Mutations in a minibinder against a UBP-type domain

The target was a UBP-type domain-containing protein, of which the sequence shown may be a single domain. The site combined an exposed β-strand with a neighbouring surface of tryptophans and charged loops. All structures and outcomes here were computed, so any change in binding is a prediction and not a measurement.

Target sequence: MTGSGCTHLDQTRDVAPSGDGCVECLEAGGRWVHLRVCMTCGHVGCCDSSPGKHATAHFRAQDHPLVQSYEPGEDWWWCYLDEAVLKVAGKPTLTYR

Starting binder sequence: GPPPPVTEEMSRRDVRRIIRKVKRRMKRRGIDIEDVAEIVREVLDEMGVSPEMRSPLQHVVADKIHVDFENGEADEIFAARRRKRKKNG

The two are predicted to dock like this:
């Protein structure tokens, strides 16, 4: 187990993902490439390769710095504040299927 | 409860280094955003990135490249592409 440079992990909770798609894209009829889930509140938003970039917009609006990939078979996290990729133990892998 | 333990990390410095290598390779091959996934794979292979970090870096780096490509005038490498194509805007 290694120490992390990221100091924001105390903001994470046992979240319930908002659904099986990007909240904002579903409302607007937009498309996403990949999904991320906010590890503070469970908001599911689209990645920065998507036109809407809604996961990043959520970070900017709510100051929730940590997301996990919501894609099947992926368990990595991204910290927007530290701009770091993390592998985090002891949390469920969340995905839309 | 206590914050969850981190078992592996790619720092800001590591991520930015990978992004720079990808952009430079794109510049040499003639910048085409459709090549990003292939070029990221090539760079990660050359750097010997751990198996656990290949998929996350594939996604994170590609995301950052797309953003920087969209903001091309502000990007050192992608701005050079715009100067080369300056005819009709």
């Amino acid at each position: 187990m290694t120490g992390s440079g990221c100091t924001h992990l105390d903001q994470t909770r046992d979240v319930a993902p908002s659904g099986d798609g990007c909240v904002e894209c579903l409302e607007a009829g937009g498309r996403w490439v990949h999904l991320r889930v906010c590890m503070t509140c469970g908001h599911v938003g689209c990645c920065d390769s998507s036109p809407g970039k809604h996961a990043t917009a959520h970070f900017r609006a709510q100051d929730h710095p940590l997301v996990q990939s919501y894609e099947p078979g992926e368990d990595w996290w991204w910290c927007y504040l530290d701009e770091a990729v993390l592998k985090v133990a002891g949390k469920p892998t969340l995905t839309y299927r | 409860g206590p914050p969850p333990p981190v078992t592996e990390e790619m720092s800001r410095r590591d991520v930015r280094r990978i992004i720079r290598k990808v952009k430079r390779r794109m510049k040499r091959r003639g910048i085409d955003i459709e090549d990003v996934a292939e070029i990221v794979r090539e760079v990660l292979d050359e750097m010997g990135v751990s198996p656990e970090m290949r998929s996350p870096l594939q996604h994170v780096v590609a995301d950052k490249i797309h953003v920087d490509f969209e903001n091309g005038e502000a990007d050192e490498i992608f701005a050079a592409r715009r100067r080369k194509r300056k005819k009709n805007g």

In the starting model, the 89-residue binder laid its strand, residues 5 to 10, alongside the target's Val85 to Ala89. Its first helix brought Arg12 and Arg16 to the target's Glu83. Its third helix crossed the target's Val85, Trp76 and Trp78 and continued toward Arg36, Ser49 and Lys53.

The first trial changed the binder's Val6, in the strand, to His, and the modelled interaction got weaker. Valine had rested against the target's Ser4 and Leu86, whereas histidine lay against Leu9 and Val88. The binder's Pro4 also came away from the target's Lys91, and its Glu8 stopped packing against Lys87. The larger, more polar ring probably fitted poorly here and disturbed its neighbours.

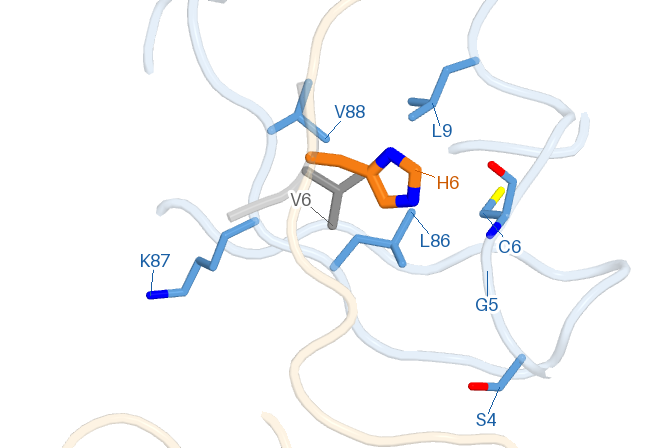
Val6 to His, with the old side chain in gray, the new one in orange and target residues, including Ser4, Leu9, Leu86 and Val88, in blue. Each close-up shows one of several predicted models, with close polar atoms joined by dashes; only those that persist from model to model count as bonds in the text.

Pro5 to Asp, at the start of the binder's strand, left the prediction about level. Aspartate kept the backbone hydrogen bond with the target's Ala89 but gave up proline's packing on that residue. Elsewhere, the binder's Val6 gained the target's Leu9, while Pro4 lost Val88 and Lys64 lost Trp78. The proline ring appeared dispensable, and the starting design remained the best so far.

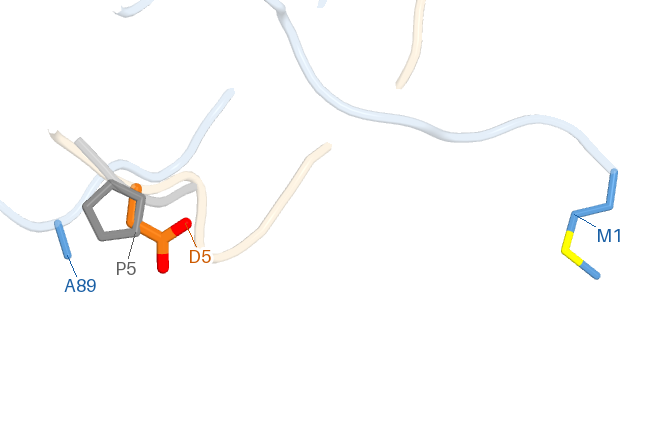
Pro5 to Asp, shown with the target's Met1 and Ala89.

With Val6 to Tyr, the binder scored far below the best design so far. Tyrosine touched more of the target than valine had, packing against Cys6, Leu9, Leu86 and Val88 and hydrogen bonding to the backbone of Cys6. However, the packing of the binder's Pro4 on Lys91 and Glu8 on Lys87 was lost again, as was the hydrogen bond from Glu9 to the target's Gly5. Like histidine, the ring seemed to make its own contacts at the expense of the strand around it.

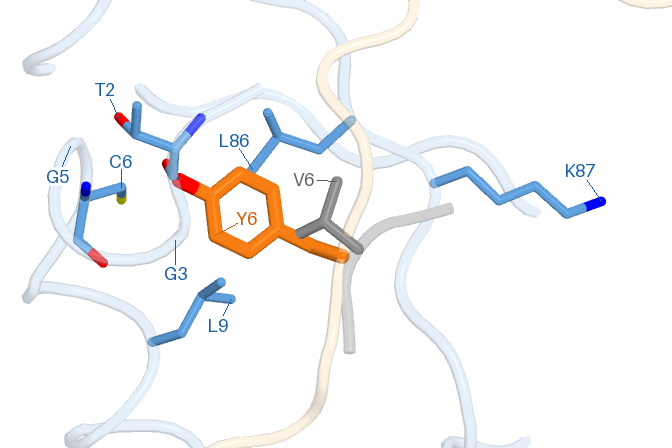
Val6 to Tyr, among the target's Gly5, Cys6, Leu9 and Leu86.

Glu8 to Tyr and Glu9 to Gln, made together in the binder's strand, came out behind in the prediction. Glu8 had paired backbone to backbone with the target's Lys87, but tyrosine instead packed on Ala84 and Leu86. Gln9 lacked glutamate's hydrogen bonds to the target's Ser4 and Gly5, and now paired with Val85 and leaned on Lys87. This exchange of partners suggested that the strand had slipped locally, though neither mutation could be blamed alone.

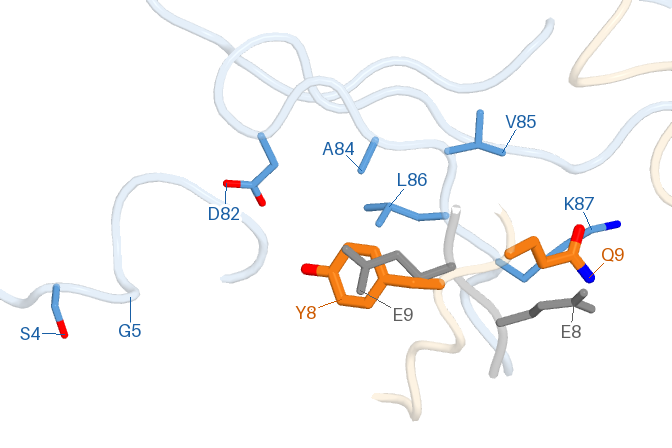
Glu8 to Tyr and Glu9 to Gln, with the target's Ser4, Gly5 and Ala84 to Lys87.

Met53 to Ser, in the binder's third helix, made it far less likely to bind, by the model. Methionine had packed on the target's Val85, and serine made no lasting contact. The binder's Val60 also lost Val85, and Arg12 lost its hydrogen bond to the backbone of Leu81. A new hydrogen bond from Ser55 to the target's Glu74 did not compensate. A short polar side chain probably left the hydrophobic patch around Val85 poorly covered.

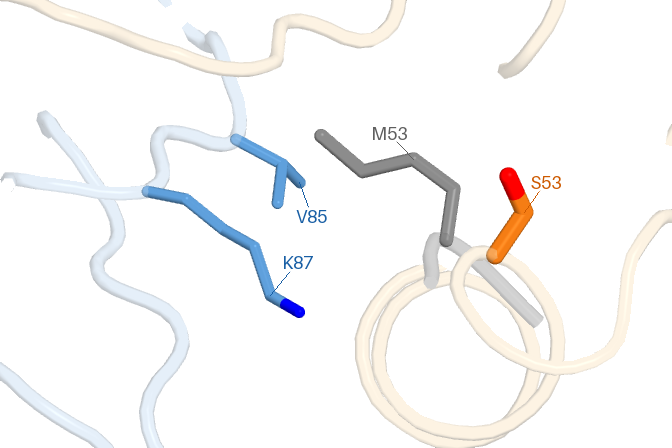
Met53 to Ser, beside the target's Val85 and Lys87.

The next trial combined Pro4 to Phe, in the loop before the binder's strand, with Glu9 to Ile, and it scored below the best design so far. Proline had touched the target's Leu9, Val88 and Lys91, of which phenylalanine kept only Leu9. Isoleucine still packed on Leu86, but its side chain could not hydrogen bond to Ser4 or Gly5. Either loss could have mattered, and a new salt bridge between the binder's Glu8 and the target's Lys87 was not enough to offset the change.

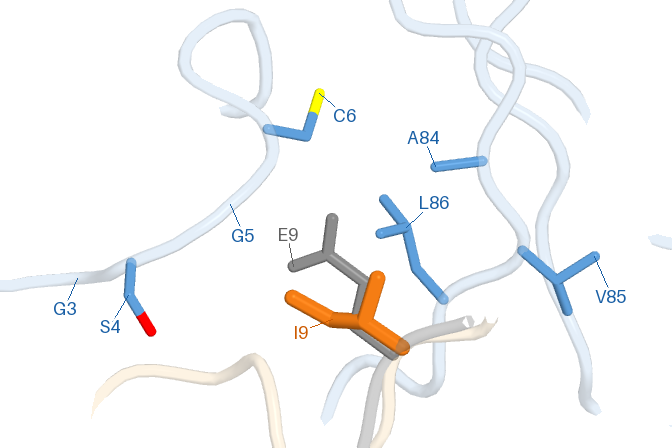
Glu9 to Ile, with the target's Ser4, Gly5, Ala84 and Leu86.

Pro5 to Asn together with Val60 to Ile, in the third helix, came out ahead in the prediction. Asparagine kept the backbone bond with the target's Ala89, and isoleucine sat on Trp76, Trp78 and Val85, as valine had. The binder's Val6 gained Leu9 and its Pro4 lost Val88, but both shifts had accompanied Pro5 to Asp without benefit. Isoleucine's extra carbon may have filled the hydrophobic patch more closely, although neither mutation was tested alone. Both were carried forward in the new best design so far.

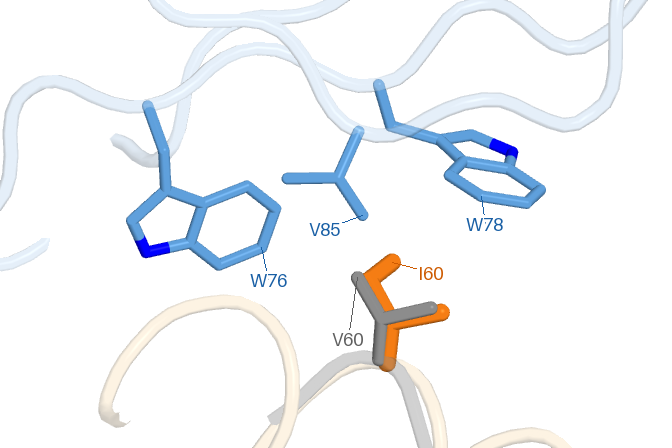
Val60 to Ile, against the target's Trp76, Trp78 and Val85.

On that design, Met53 to Leu weakened the modelled interaction. Leucine only grazed the target's Val85 and Lys87, and a backbone hydrogen bond from the binder's neighbouring Glu52 to Lys87 disappeared. Taken with the serine result, this suggested that hydrophobicity was not sufficient, and that the position needed the reach and flexibility of methionine's unbranched chain.

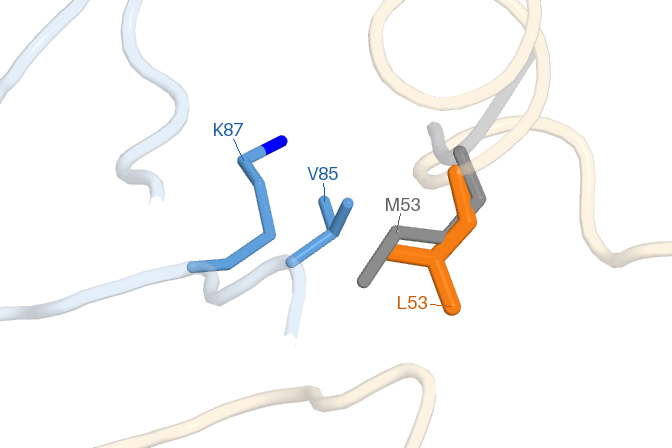
Met53 to Leu, near the target's Val85 and Lys87.

Val6 to Ile, paired with Arg12 to Tyr in the first helix, fell far behind in the prediction. Isoleucine kept valine's contacts with the target's Leu9 and Leu86 and added Ser4 and Cys6. Tyrosine still packed on the target's Glu83, but lacked arginine's salt bridge to it and the hydrogen bonds to the backbone of Leu81 and Asp82. The binder's Arg16 lost its salt bridge to Glu83 as well. The loss of this polar network was a likely cause, but crowding at position 6 could not be excluded.

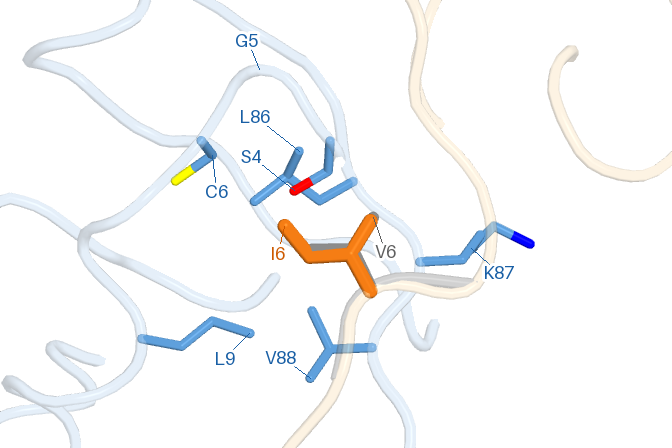
Val6 to Ile, with the target's Ser4, Cys6, Leu9 and Leu86.

Met10 to Val, at the end of the binder's strand, made no real difference to the prediction. Both residues held the target's Val85 through a backbone hydrogen bond, which probably explained why the side chain could change. The binder's Met53 gained a contact with Lys87, to no evident advantage, and Met10 was retained.

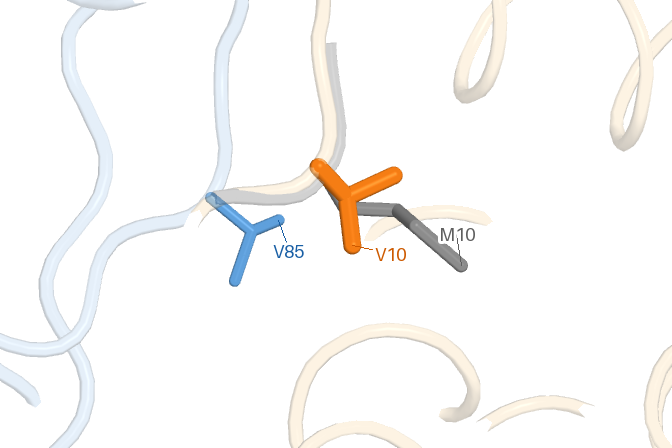
Met10 to Val, next to the target's Val85.

After Pro3 to Ala, in the binder's opening loop, the design scored about the same. Proline had only brushed the target's Ala89 and Gly90, and alanine had no regular partner, so there seemed to be little to lose.

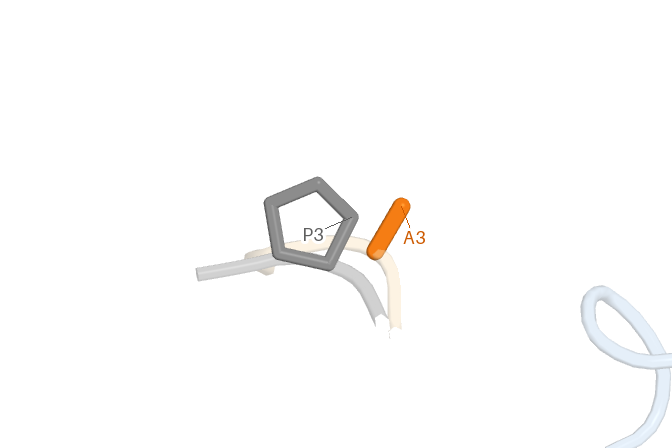
Pro3 to Ala, with no target residue close enough to be drawn.

Asn5 to Gln left the modelled interaction essentially unchanged. The longer amide side chain found no new partner, and the binder's backbone bond with the target's Ala89 persisted.

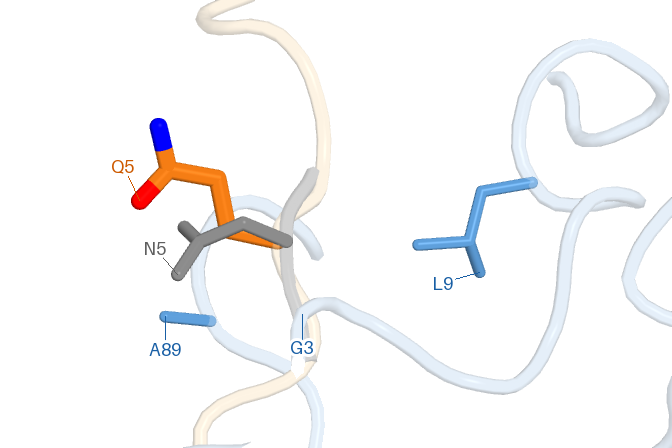
Asn5 to Gln, with the target's Gly3, Leu9 and Ala89.

Asn5 to Leu and Glu52 to Ala, the latter in the third helix, together left the binder about as likely to bind, by the model. Leucine preserved the pairing with the target's Ala89, again suggesting that position 5 worked through its backbone. Alanine had only a faint contact with Lys87, where Glu52 had made a backbone hydrogen bond, and the binder's Pro4 gained packing on Leu9. Neither mutation was kept.

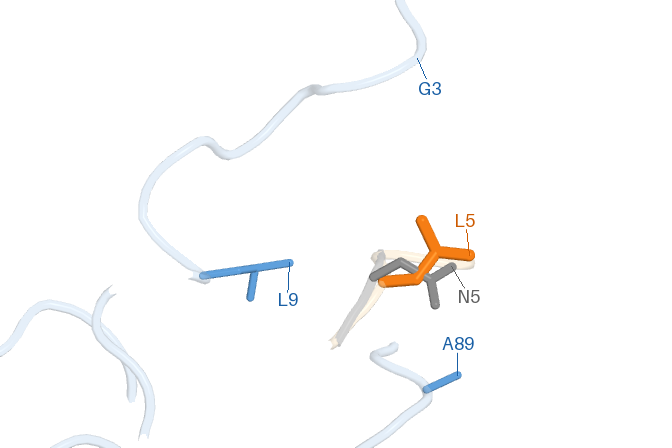
Asn5 to Leu, with the target's Gly3, Leu9 and Ala89.

A trial of Pro2 to Lys, in the opening loop, and Leu57 to Ala, in the third helix, scored level with the best design so far. Lysine settled against the target's Gly90, which proline had scarcely reached, while alanine gave up leucine's marginal contact with Val85. Both positions appeared peripheral in this design.

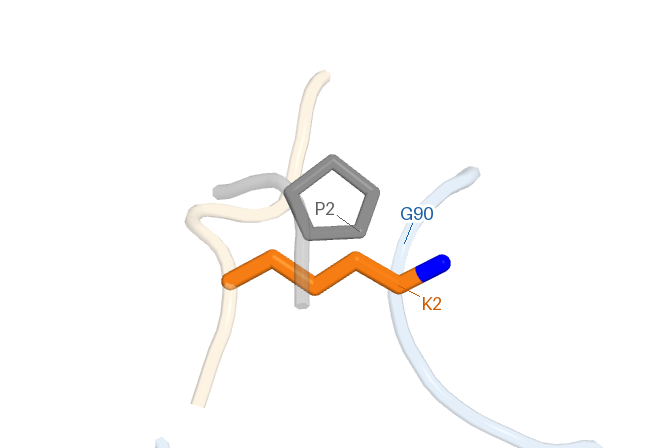
Pro2 to Lys, beside the target's Gly90.

Met10 to Val was tried again with Val67 to Ala, farther along the third helix, and the prediction hardly moved. As before, position 10 kept its backbone bond with the target's Val85, and the binder's Met53 gained Lys87. Alanine only skimmed the target's Asp48 and Lys53, whereas valine had packed on Asp48. A hydrophobic contact with that charged loop was apparently worth little.

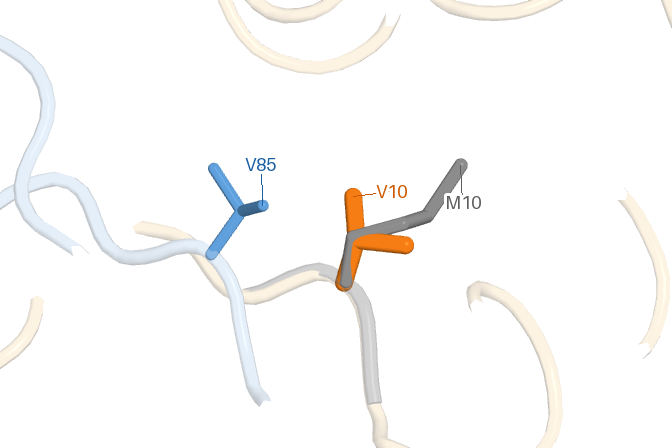
Met10 to Val, shown with the target's Val85.

Pro56 to Gly, in the binder's third helix, strengthened the modelled interaction. Proline had packed on the target's Trp76 and Val85, and glycine hardly touched either. Around it, however, the binder's Leu57 now packed on Val85 and Met53 on Lys87. Arg12 exchanged its hydrogen bond to the backbone of Asp82 for a backbone pairing with Glu83, and Glu52 lost its bond to Lys87. Removing the rigid ring may have let the helix settle more favorably on the target. Gly56 joined Asn5 and Ile60 in the best design so far.

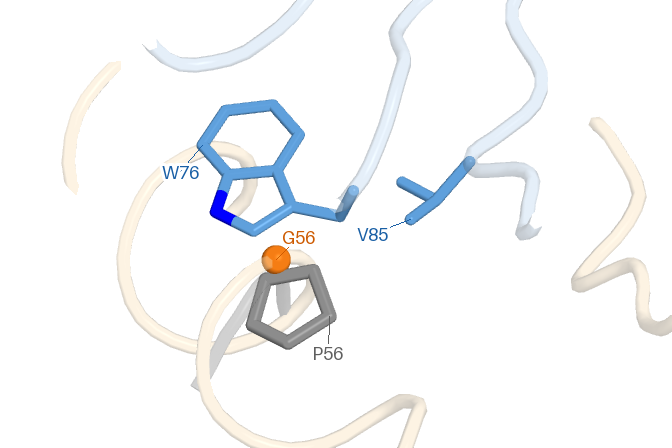
Pro56 to Gly, facing the target's Trp76 and Val85.

Met10 to Val with Ser55 to Pro, next to the new glycine, came out neither ahead nor behind in the prediction. Valine again preserved the pairing with the target's Val85. Serine had rested on Glu74, while proline lightly touched Trp76. The binder's Glu9 gained packing on the target's Ser4, and Arg12 lost its backbone pairing with Glu83, suggesting that this bond alone had not explained the gain from Gly56.

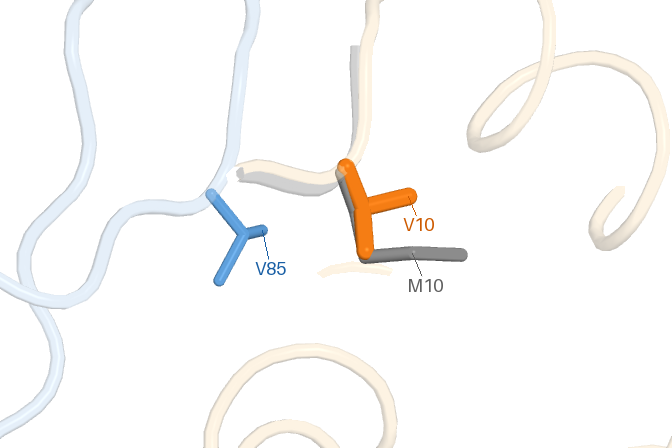
Met10 to Val, alongside the target's Val85.

Ala37 to Leu, in the binder's second helix, combined with Ser55 to Pro, also scored about even with the best design so far. Neither alanine nor leucine at position 37 engaged the target consistently. Proline once more traded serine's contact with Glu74 for a slight one with Trp76, and neither mutation was adopted.

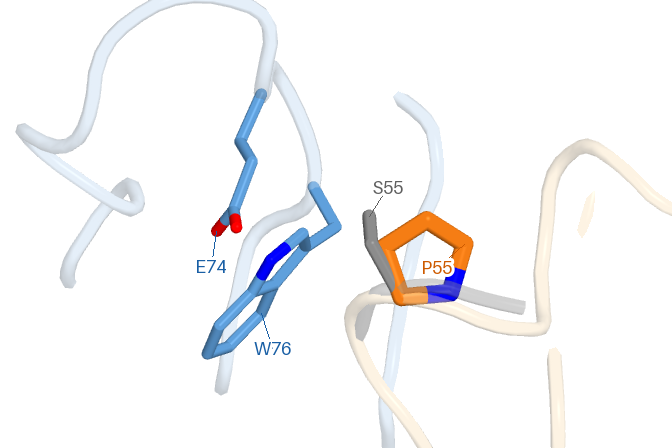
Ser55 to Pro, with the target's Glu74 and Trp76.

The best design overall carried Pro5 to Asn, Pro56 to Gly and Val60 to Ile. It scored far above the starting design in the prediction, and its interface was modelled with confidence.

Final binder sequence: GPPPNVTEEMSRRDVRRIIRKVKRRMKRRGIDIEDVAEIVREVLDEMGVSPEMRSGLQHIVADKIHVDFENGEADEIFAARRRKRKKNG

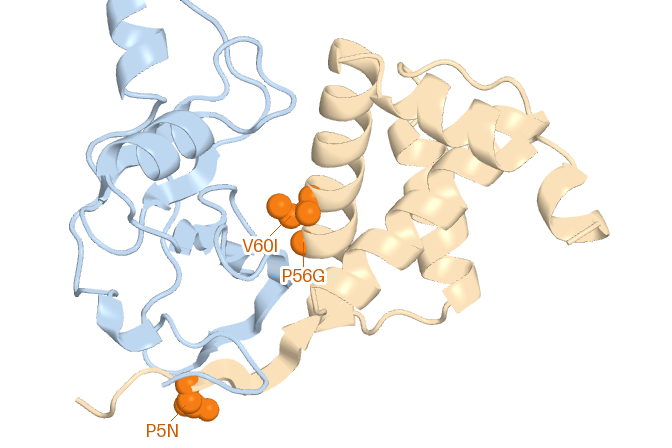
The final complex, with the target in pale blue, the binder in pale orange and the side chains that differ from the start as orange spheres.

The predictions favored a binder whose strand stayed paired with the target's Val85, Lys87 and Ala89. Positions 5 and 10 contributed mainly backbone bonds and accepted other side chains. Position 6 did best with a compact valine, and rings there were unfavorable even when they added contacts. Pro4, Glu8 and Glu9 were best left alone, though they were only changed in pairs.

On the patch formed by the target's Val85, Trp76 and Trp78, the model favored a long, flexible methionine at binder position 53 over serine or leucine, and glycine over proline at 56. Isoleucine at 60 fitted there too, but its benefit was not separated from that of Asn5. The target's Glu83 appeared to want the positive charges of Arg12 and Arg16, so removing either looked risky. In the final model, the binder's His59 bonded to Glu74, Asp63 to Arg36 and Ser49, and Glu70 to Lys53, but these positions were never varied. Changes at binder positions 2, 3, 37, 52, 55, 57 and 67, mostly made in pairs, offered no predicted gain.